Student: The target is a DsrE family protein from Actinomycetes.

Target sequence: MTDHLLVESGGAESGPACERFVGDAVRLLQDGHRVVLFLVENGVTAAVPGASPRVATFLRDGGELWVDTFSAAQRALPAEDLLPGSRLADMDEVADRLLEPRLRAVWH

Starting binder: MSFFEKLISIVTHLYEILKAIVPPEDLKEFERLKDEALSFFRRMAASSEPPTKEELAIAYYLFKDVLREFAELFAEARANQ

Computed backbone of the complex, before any changes:
Amino acid sequence: MTDHLLVESGGAESGPACERFVGDAVRLLQDGHRVVLFLVENGVTAAVPGASPRVATFLRDGGELWVDTFSAAQRALPAEDLLPGSRLADMDEVADRLLEPRLRAVWH
Amino acid sequence: MSFFEKLISIVTHLYEILKAIVPPEDLKEFERLKDEALSFFRRMAASSEPPTKEELAIAYYLFKDVLREFAELFAEARANQ
């Protein structure tokens, strides 16, 4: 059961806020929560290998990394160019998670 | 159910949730976003032609803005309990 849905829209290029937000996601995992990190818009660039060490840590620590299909396509990022273990997801799948009664969601 | 019919259903359901927990005066921005999104989605659902690349982008951003506002209002409602 997912406890947290964290949505990142700015990516590493919009400044250090992305790394801090992903750091919060890692902290939640380490505290035993089940976390989906959903990357949208420019946030999808954080799933490129080498772009964000903390996203790589998030995956390694058992986090679910979702990458918005629409945003990835807009940026010419096919699945093979993304971190292994990332999952392309559509926005309506995200909406289904938002309807879960115990989910906490943060849109950054 | 078509893609746009699914989006209409989701947005409508999100609004019903918010009405139960958010004061009416705080729903105005969500209602504006919802009305704009539903108007567009209904036009797309009624069309016999496939949506253009531009129309899909509009649908994406309208839906994203609804979801963002929902999450913000839902978080605020929980913080005030």
């Amino acid at each position: 059961m997912t406890d947290h849905l964290l949505v990142e829209s700015g990516g590493a290029e919009s400044g250090p806020a992305c790394e801090r937000f992903v750091g919060d996601a890692v902290r939640l995992l380490q505290d035993g929560h089940r976390v989906v990190l959903f990357l949208v818009e420019n946030g999808v660039t954080a799933a490129v290998p080498g772009a964000s060490p903390r996203v790589a840590t998030f995956l390694r620590d058992g986090g679910e990394l979702w990458v918005d299909t629409f945003s990835a396509a807009q940026r010419a990022l096919p699945a093979e160019d993304l971190l292994p273990g990332s999952r392309l997801a559509d926005m309506d799948e995200v909406a289904d998670r938002l309807l879960e009664p115990r989910l906490r969601a943060v849109w950054h | 159910m078509s893609f746009f019919e699914k989006l209409i259903s989701i947005v409508t359901h999100l609004y019903e949730i918010l009405k139960a927990i958010v004061p009416p005066e705080d729903l105005k921005e969500f209602e504006r976003l919802k009305d704009e999104a539903l108007s567009f989605f209904r036009r797309m659902a009624a069309s016999s032609e496939p949506p253009t690349k531009e129309e899909l982008a509009i649908a994406y951003y309208l839906f994203k803005d609804v979801l963002r506002e929902f999450a913000e209002l839902f978080a605020e409602a929980r913080a005030n309990q």

Tutor: Every structure and outcome here is a computer prediction, with nothing measured in a lab.

Student: What does L67V do?

Tutor: It ranks about level with the starting design, which stays the parent. Leu67, on binder helix 3, lies against target Met91, Ala95, Leu98 and Trp107. The shorter valine reaches only Met91 and Trp107, and binder Ile10 also loses target Ala95, apparently at little cost.

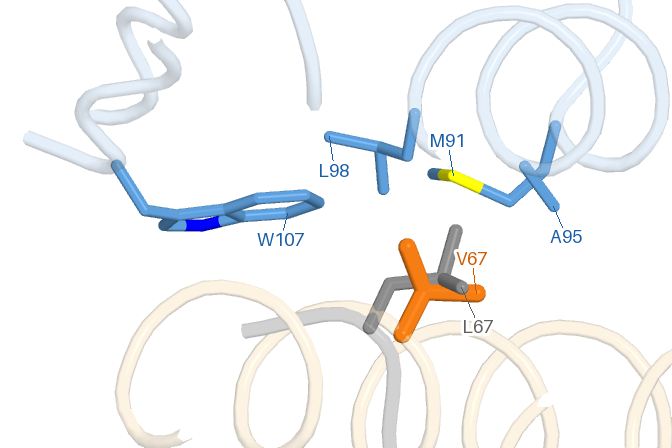
L67V beside target Met91, Ala95, Leu98 and Trp107, with the old side chain gray, the new one orange and the target residues blue. Each close-up shows one of several predicted models, with close polar atoms joined by dashes; only those that persist from model to model count as bonds in the text.

Student: And L67W+F70Y+R78Y?

Tutor: That variant ranks worse and has no reliable placement. In the parent, binder Leu67 and Phe70 meet target Leu98, while Arg78 hydrogen-bonds to the backbone of target Leu103. Crowding or the loss of that bond could be responsible, but the changes cannot be separated.

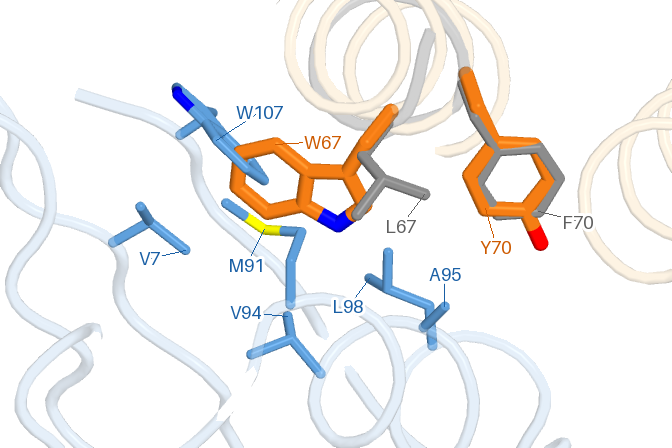
L67W+F70Y overlaid on the parent's pose, near target Met91, Ala95, Leu98 and Trp107.

Student: How does F74R fare?

Tutor: It comes out far behind in the prediction. Binder Phe74, on helix 3, only grazes target Leu103, and the variant's pose is uncertain, so the contacts do not explain the drop.

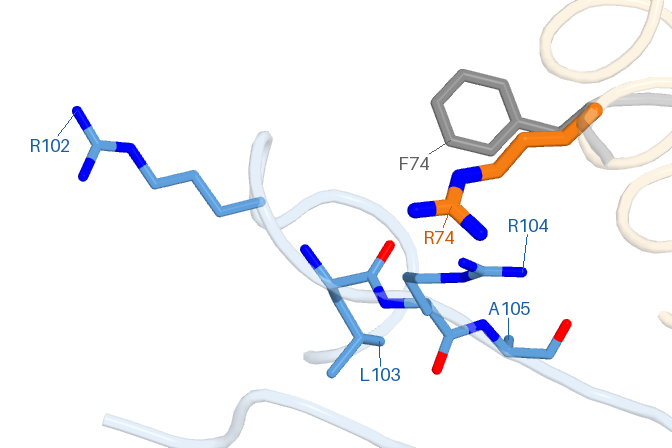
F74R overlaid on the parent's pose, near target Arg102, Leu103, Arg104 and Ala105.

Student: What about K64A?

Tutor: Predicted affinity is lower, with no dependable pose. Binder Lys64, also on helix 3, forms a salt bridge with target Glu41 and rests against Met91 and Trp107. Alanine lacks both the charge and the reach, which this parent may need.

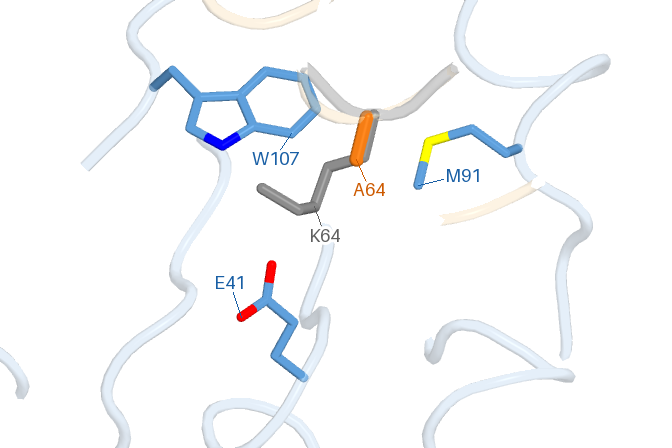
K64A overlaid on the parent's pose, near target Glu41, Met91 and Trp107.

Student: What happens with I10M+A57V+F70I?

Tutor: It ranks far worse and cannot be placed with confidence. In the parent, Ile10 on helix 1 touches target Asp92 and Ala95. On helix 3, Ala57 meets target Phe70, and the binder's own Phe70 meets target Leu98. All the replacements are hydrophobic, which suggests that shape matters at one or more of these sites.

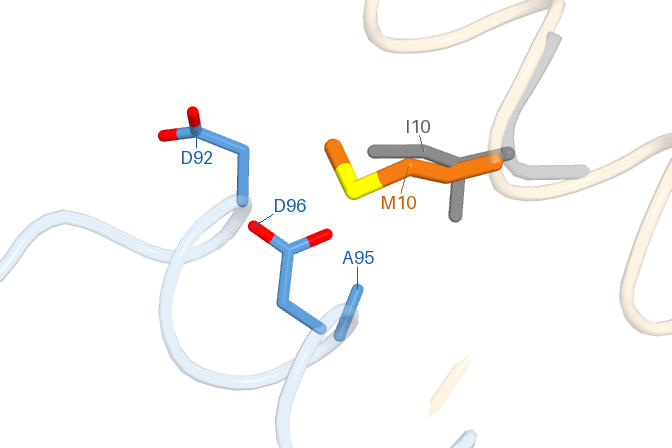
I10M overlaid on the parent's pose, near target Asp92, Ala95 and Asp96.

Student: And K6R+I10F+F70D?

Tutor: This is predicted to bind far worse, again without a trustworthy pose. Arginine could preserve binder Lys6's salt bridge to target Asp92, but phenylalanine adds bulk near target Ala95, and aspartate puts a charge beside the target's nonpolar Leu98. Either is a plausible cost, though neither is isolated.

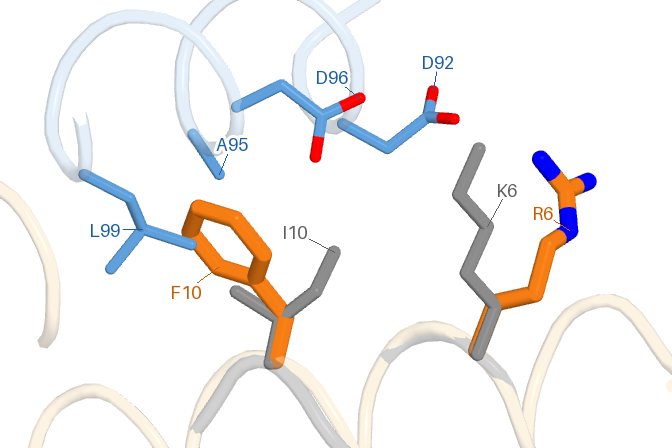
K6R+I10F overlaid on the parent's pose, near target Asp92, Ala95, Asp96 and Leu99.

Student: How about A57W?

Tutor: It ranks worse, so the starting design is still the parent. The small methyl group of binder Ala57 sits against target Phe70. Tryptophan may be too large there, although the variant's placement is too uncertain to show it.

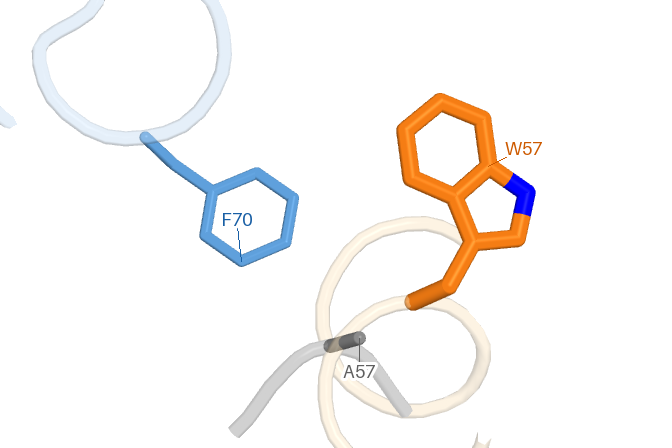
A57W beside target Phe70.

Student: What does H13R+L67V+F74R give?

Tutor: It comes out far ahead in the prediction and becomes the parent. On helix 1, Arg13 keeps histidine's contact with target Leu99, and Ile17 joins it. Val67 touches only target Met91, and Ile10 loses target Ala95. Arg74 now hydrogen-bonds to the backbone of target Leu98, while Arg78 gains a bond to that of target Pro101.

Arginine is a long hydrogen-bond donor, well suited to backbone carbonyls. Yet F74R alone ranks far worse and L67V alone is level, so the changes seem to depend on one another.

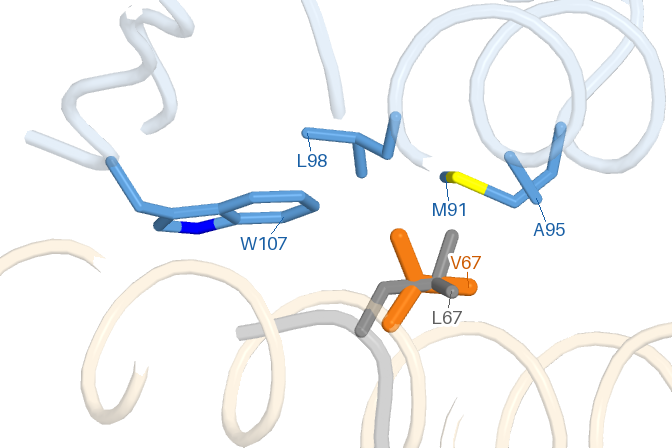
L67V beside target Met91, Ala95, Leu98 and Trp107.

Student: And L7V+Y61I+K64I?

Tutor: Predicted affinity is much lower. Binder position 7 only brushes target Asp92 either way. Tyr61 lies against target Phe70 and hydrogen-bonds to Gln74, whereas Ile61 holds no stable contact. Ile64 keeps lysine's neighbours and adds target Val40, but cannot form the salt bridge to Glu41. The lost interactions probably outweigh the added packing, which includes binder Ile10 on target Ala95 and binder Val67 on target Trp107.

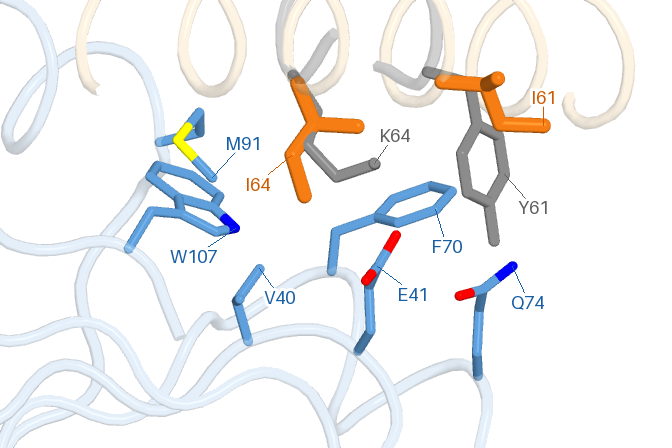
Y61I+K64I among target Val40, Glu41, Phe70, Gln74, Met91 and Trp107.

Student: What about V67M+R74F+R78Y?

Tutor: It ranks far worse, and its pose is unresolved. Binder Val67, next to target Met91, grows longer, and aromatic rings replace the arginines that bond to the target backbone at Leu98, Pro101 and Leu103. Losing those donors is a likely contributor.

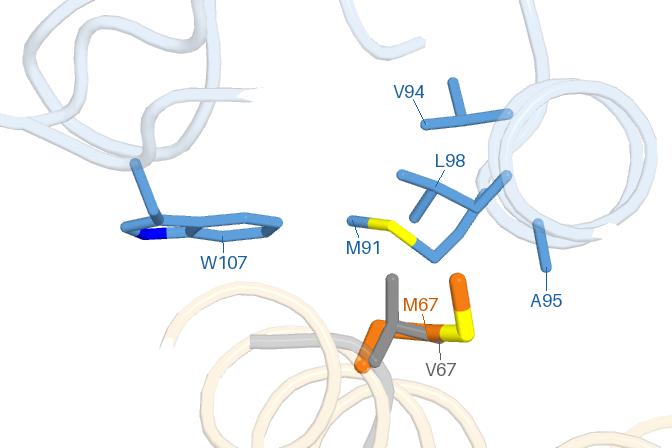
V67M overlaid on the parent's pose, near target Met91, Val94, Ala95, Leu98 and Trp107.

Student: How does K6R do by itself?

Tutor: It is predicted to bind better and is carried forward. In the parent, Lys6 on helix 1 forms salt bridges with target Asp92 and Asp96. Arginine keeps both, without lysine's packing against Asp92. Its broader charged group may suit the acidic pair, but the contacts show no clear gain.

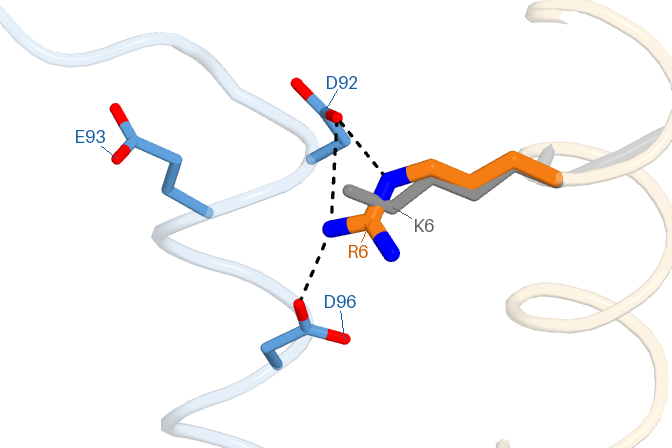
K6R beside target Asp92, Glu93 and Asp96.

Student: And F3L+L14I+F63Y?

Tutor: That falls far behind in the prediction. On helix 1, position 3 loses its faint touch on target Asp92, and position 14 lets go of target Leu99. On helix 3, Phe63 covers target Met91, Asp92 and Ala95, while tyrosine keeps only Met91.

Elsewhere, binder Arg6, Ile17 and Ala57 lose target Asp96, Leu99 and Phe70, respectively. Binder Phe70 gains target Leu99 and Ala71 gains target Leu98, apparently too little to compensate. No single change can take the blame.

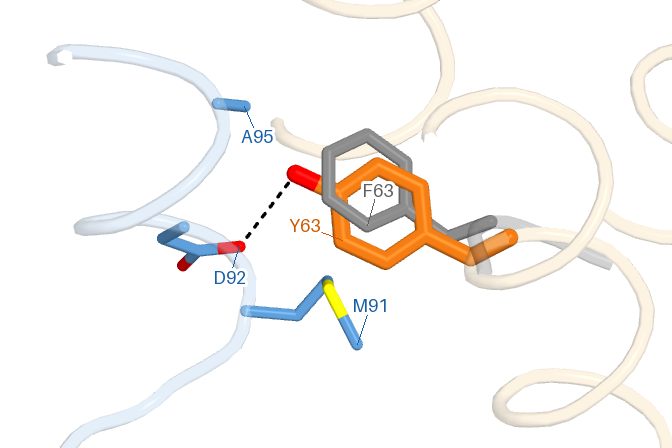
F63Y beside target Met91, Asp92 and Ala95.

Student: What does K64A do on this parent?

Tutor: Predicted affinity is essentially unchanged, and the parent keeps Lys64. Alanine retains target Met91 but gives up Trp107 and the Glu41 salt bridge. Binder Val67 picks up Trp107, while Tyr60 loses its hydrogen bond to target Ser71. Since K64A hurts the starting design, the interactions gained since then may make this lysine dispensable.

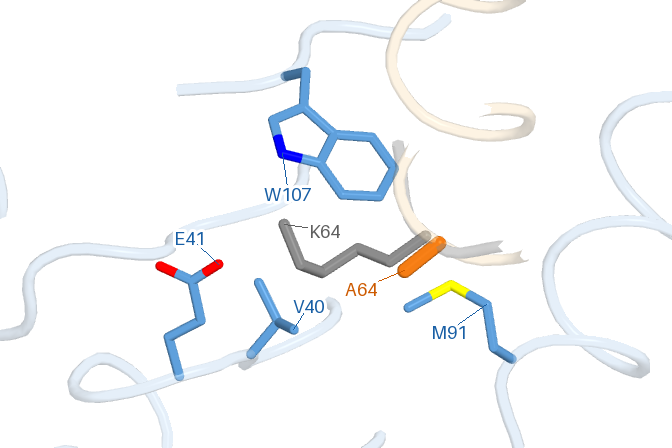
K64A beside target Val40, Glu41, Met91 and Trp107.

Student: And R74F?

Tutor: It ranks far worse. Binder Arg74 hydrogen-bonds to the backbone of target Leu98 and Leu103 in this parent. Phenylalanine cannot donate such bonds and merely skims target Glu100 and Leu103. This isolates arginine's value in the present setting, even though the starting design ranks better with phenylalanine.

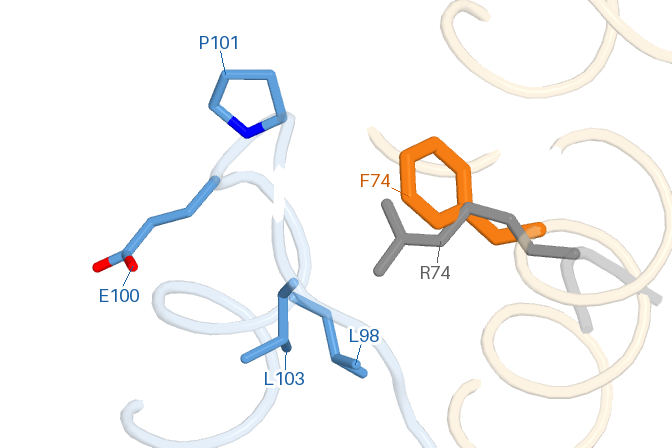
R74F beside target Leu98, Glu100, Pro101 and Leu103.

Student: How about R68A?

Tutor: The variant is predicted to bind worse. Binder position 68, on helix 3, touches target Trp107 with either side chain. Binder Lys64 stops packing against target Glu41, and Val67 trades target Met91 for Trp107. These shifts do not clearly explain the result, though arginine may cover the tryptophan ring better.

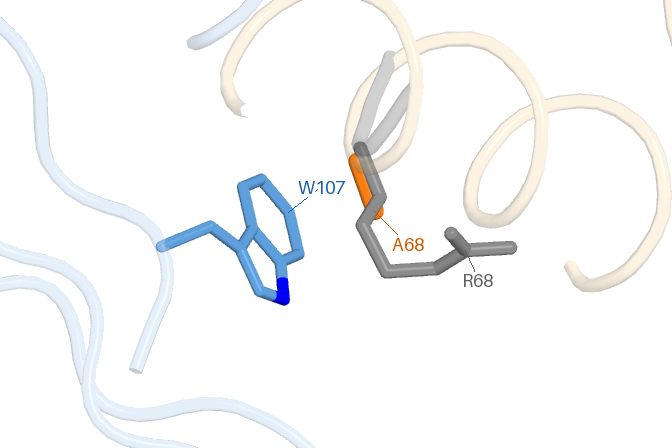
R68A beside target Trp107.

Student: What happens with Y60K?

Tutor: Predicted affinity is far lower. Tyr60, on binder helix 3, hydrogen-bonds to target Asp68 and Ser71 and nestles against target Asp68, Phe70 and Met91. With lysine, the binder adopts a different pose, where that residue meets target Leu99. Tyrosine's combination of ring and hydroxyl probably helps set the binder's orientation.

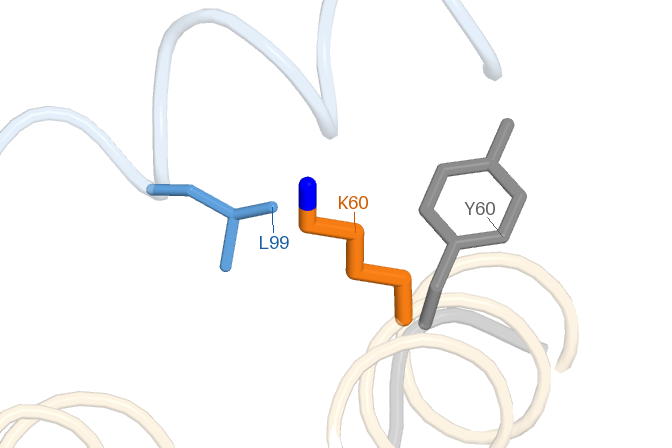
Y60K near target Leu99, with the parent binder overlaid on the variant's pose.

Student: And A71I?

Tutor: It ranks better and is kept. Ala71, on binder helix 3, scarcely reaches target Ala105. Isoleucine fits against target Leu98 and the strand residues Ala105, Val106 and Trp107, so it likely fills a hydrophobic space that alanine leaves open.

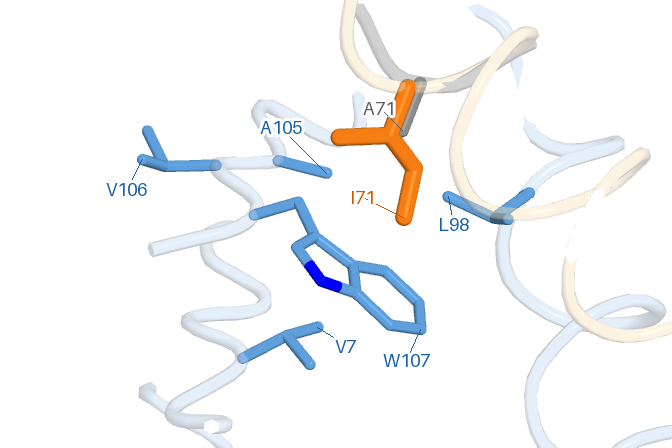
A71I among target Val7, Leu98, Ala105, Val106 and Trp107.

Student: Which design ranks highest overall?

Tutor: The one carrying K6R+H13R+L67V+A71I+F74R. It is predicted to bind far better than the start, with a confidently modelled interface.

Its sequence: MSFFERLISIVTRLYEILKAIVPPEDLKEFERLKDEALSFFRRMAASSEPPTKEELAIAYYLFKDVVREFIELRAEARANQ

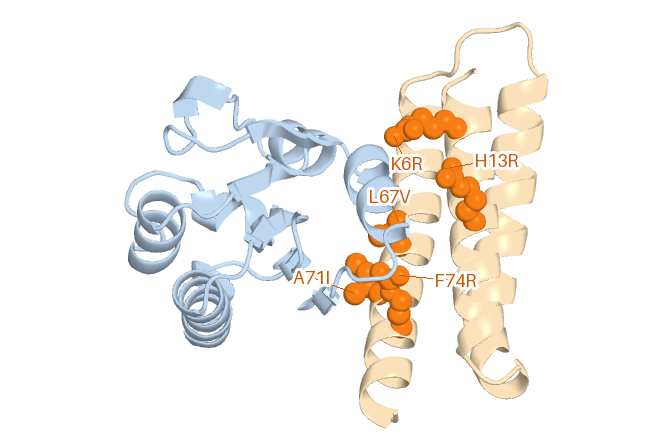
The whole final complex, with the target pale blue, the binder pale orange and side chains that differ from the start as orange spheres.

Student: So what does this target want from a binder?

Tutor: The predictions favor hydrophobic packing bordered by hydrogen bonds and salt bridges. On binder helix 3, they favor Tyr60 facing target Asp68 and Ser71, Arg68 against target Trp107, and Ile71 between target Leu98 and the nearby strand. Arg74 and Arg78 supply donors for the target backbone, though Arg74 is favored only in designs that also carry Arg13 and Val67. On helix 1, arginine at position 6 suits target Asp92 and Asp96.

They also support keeping binder Ile10, Leu14, Tyr61, Phe63 and Phe70, although the evidence for these, as for Arg78, comes from combined changes. Lys64 matters in the starting design but appears optional later. The predictions disfavor tryptophan at binder position 57, lysine at 60, alanine at 68, and a return to phenylalanine at 74 once arginine reaches the target backbone.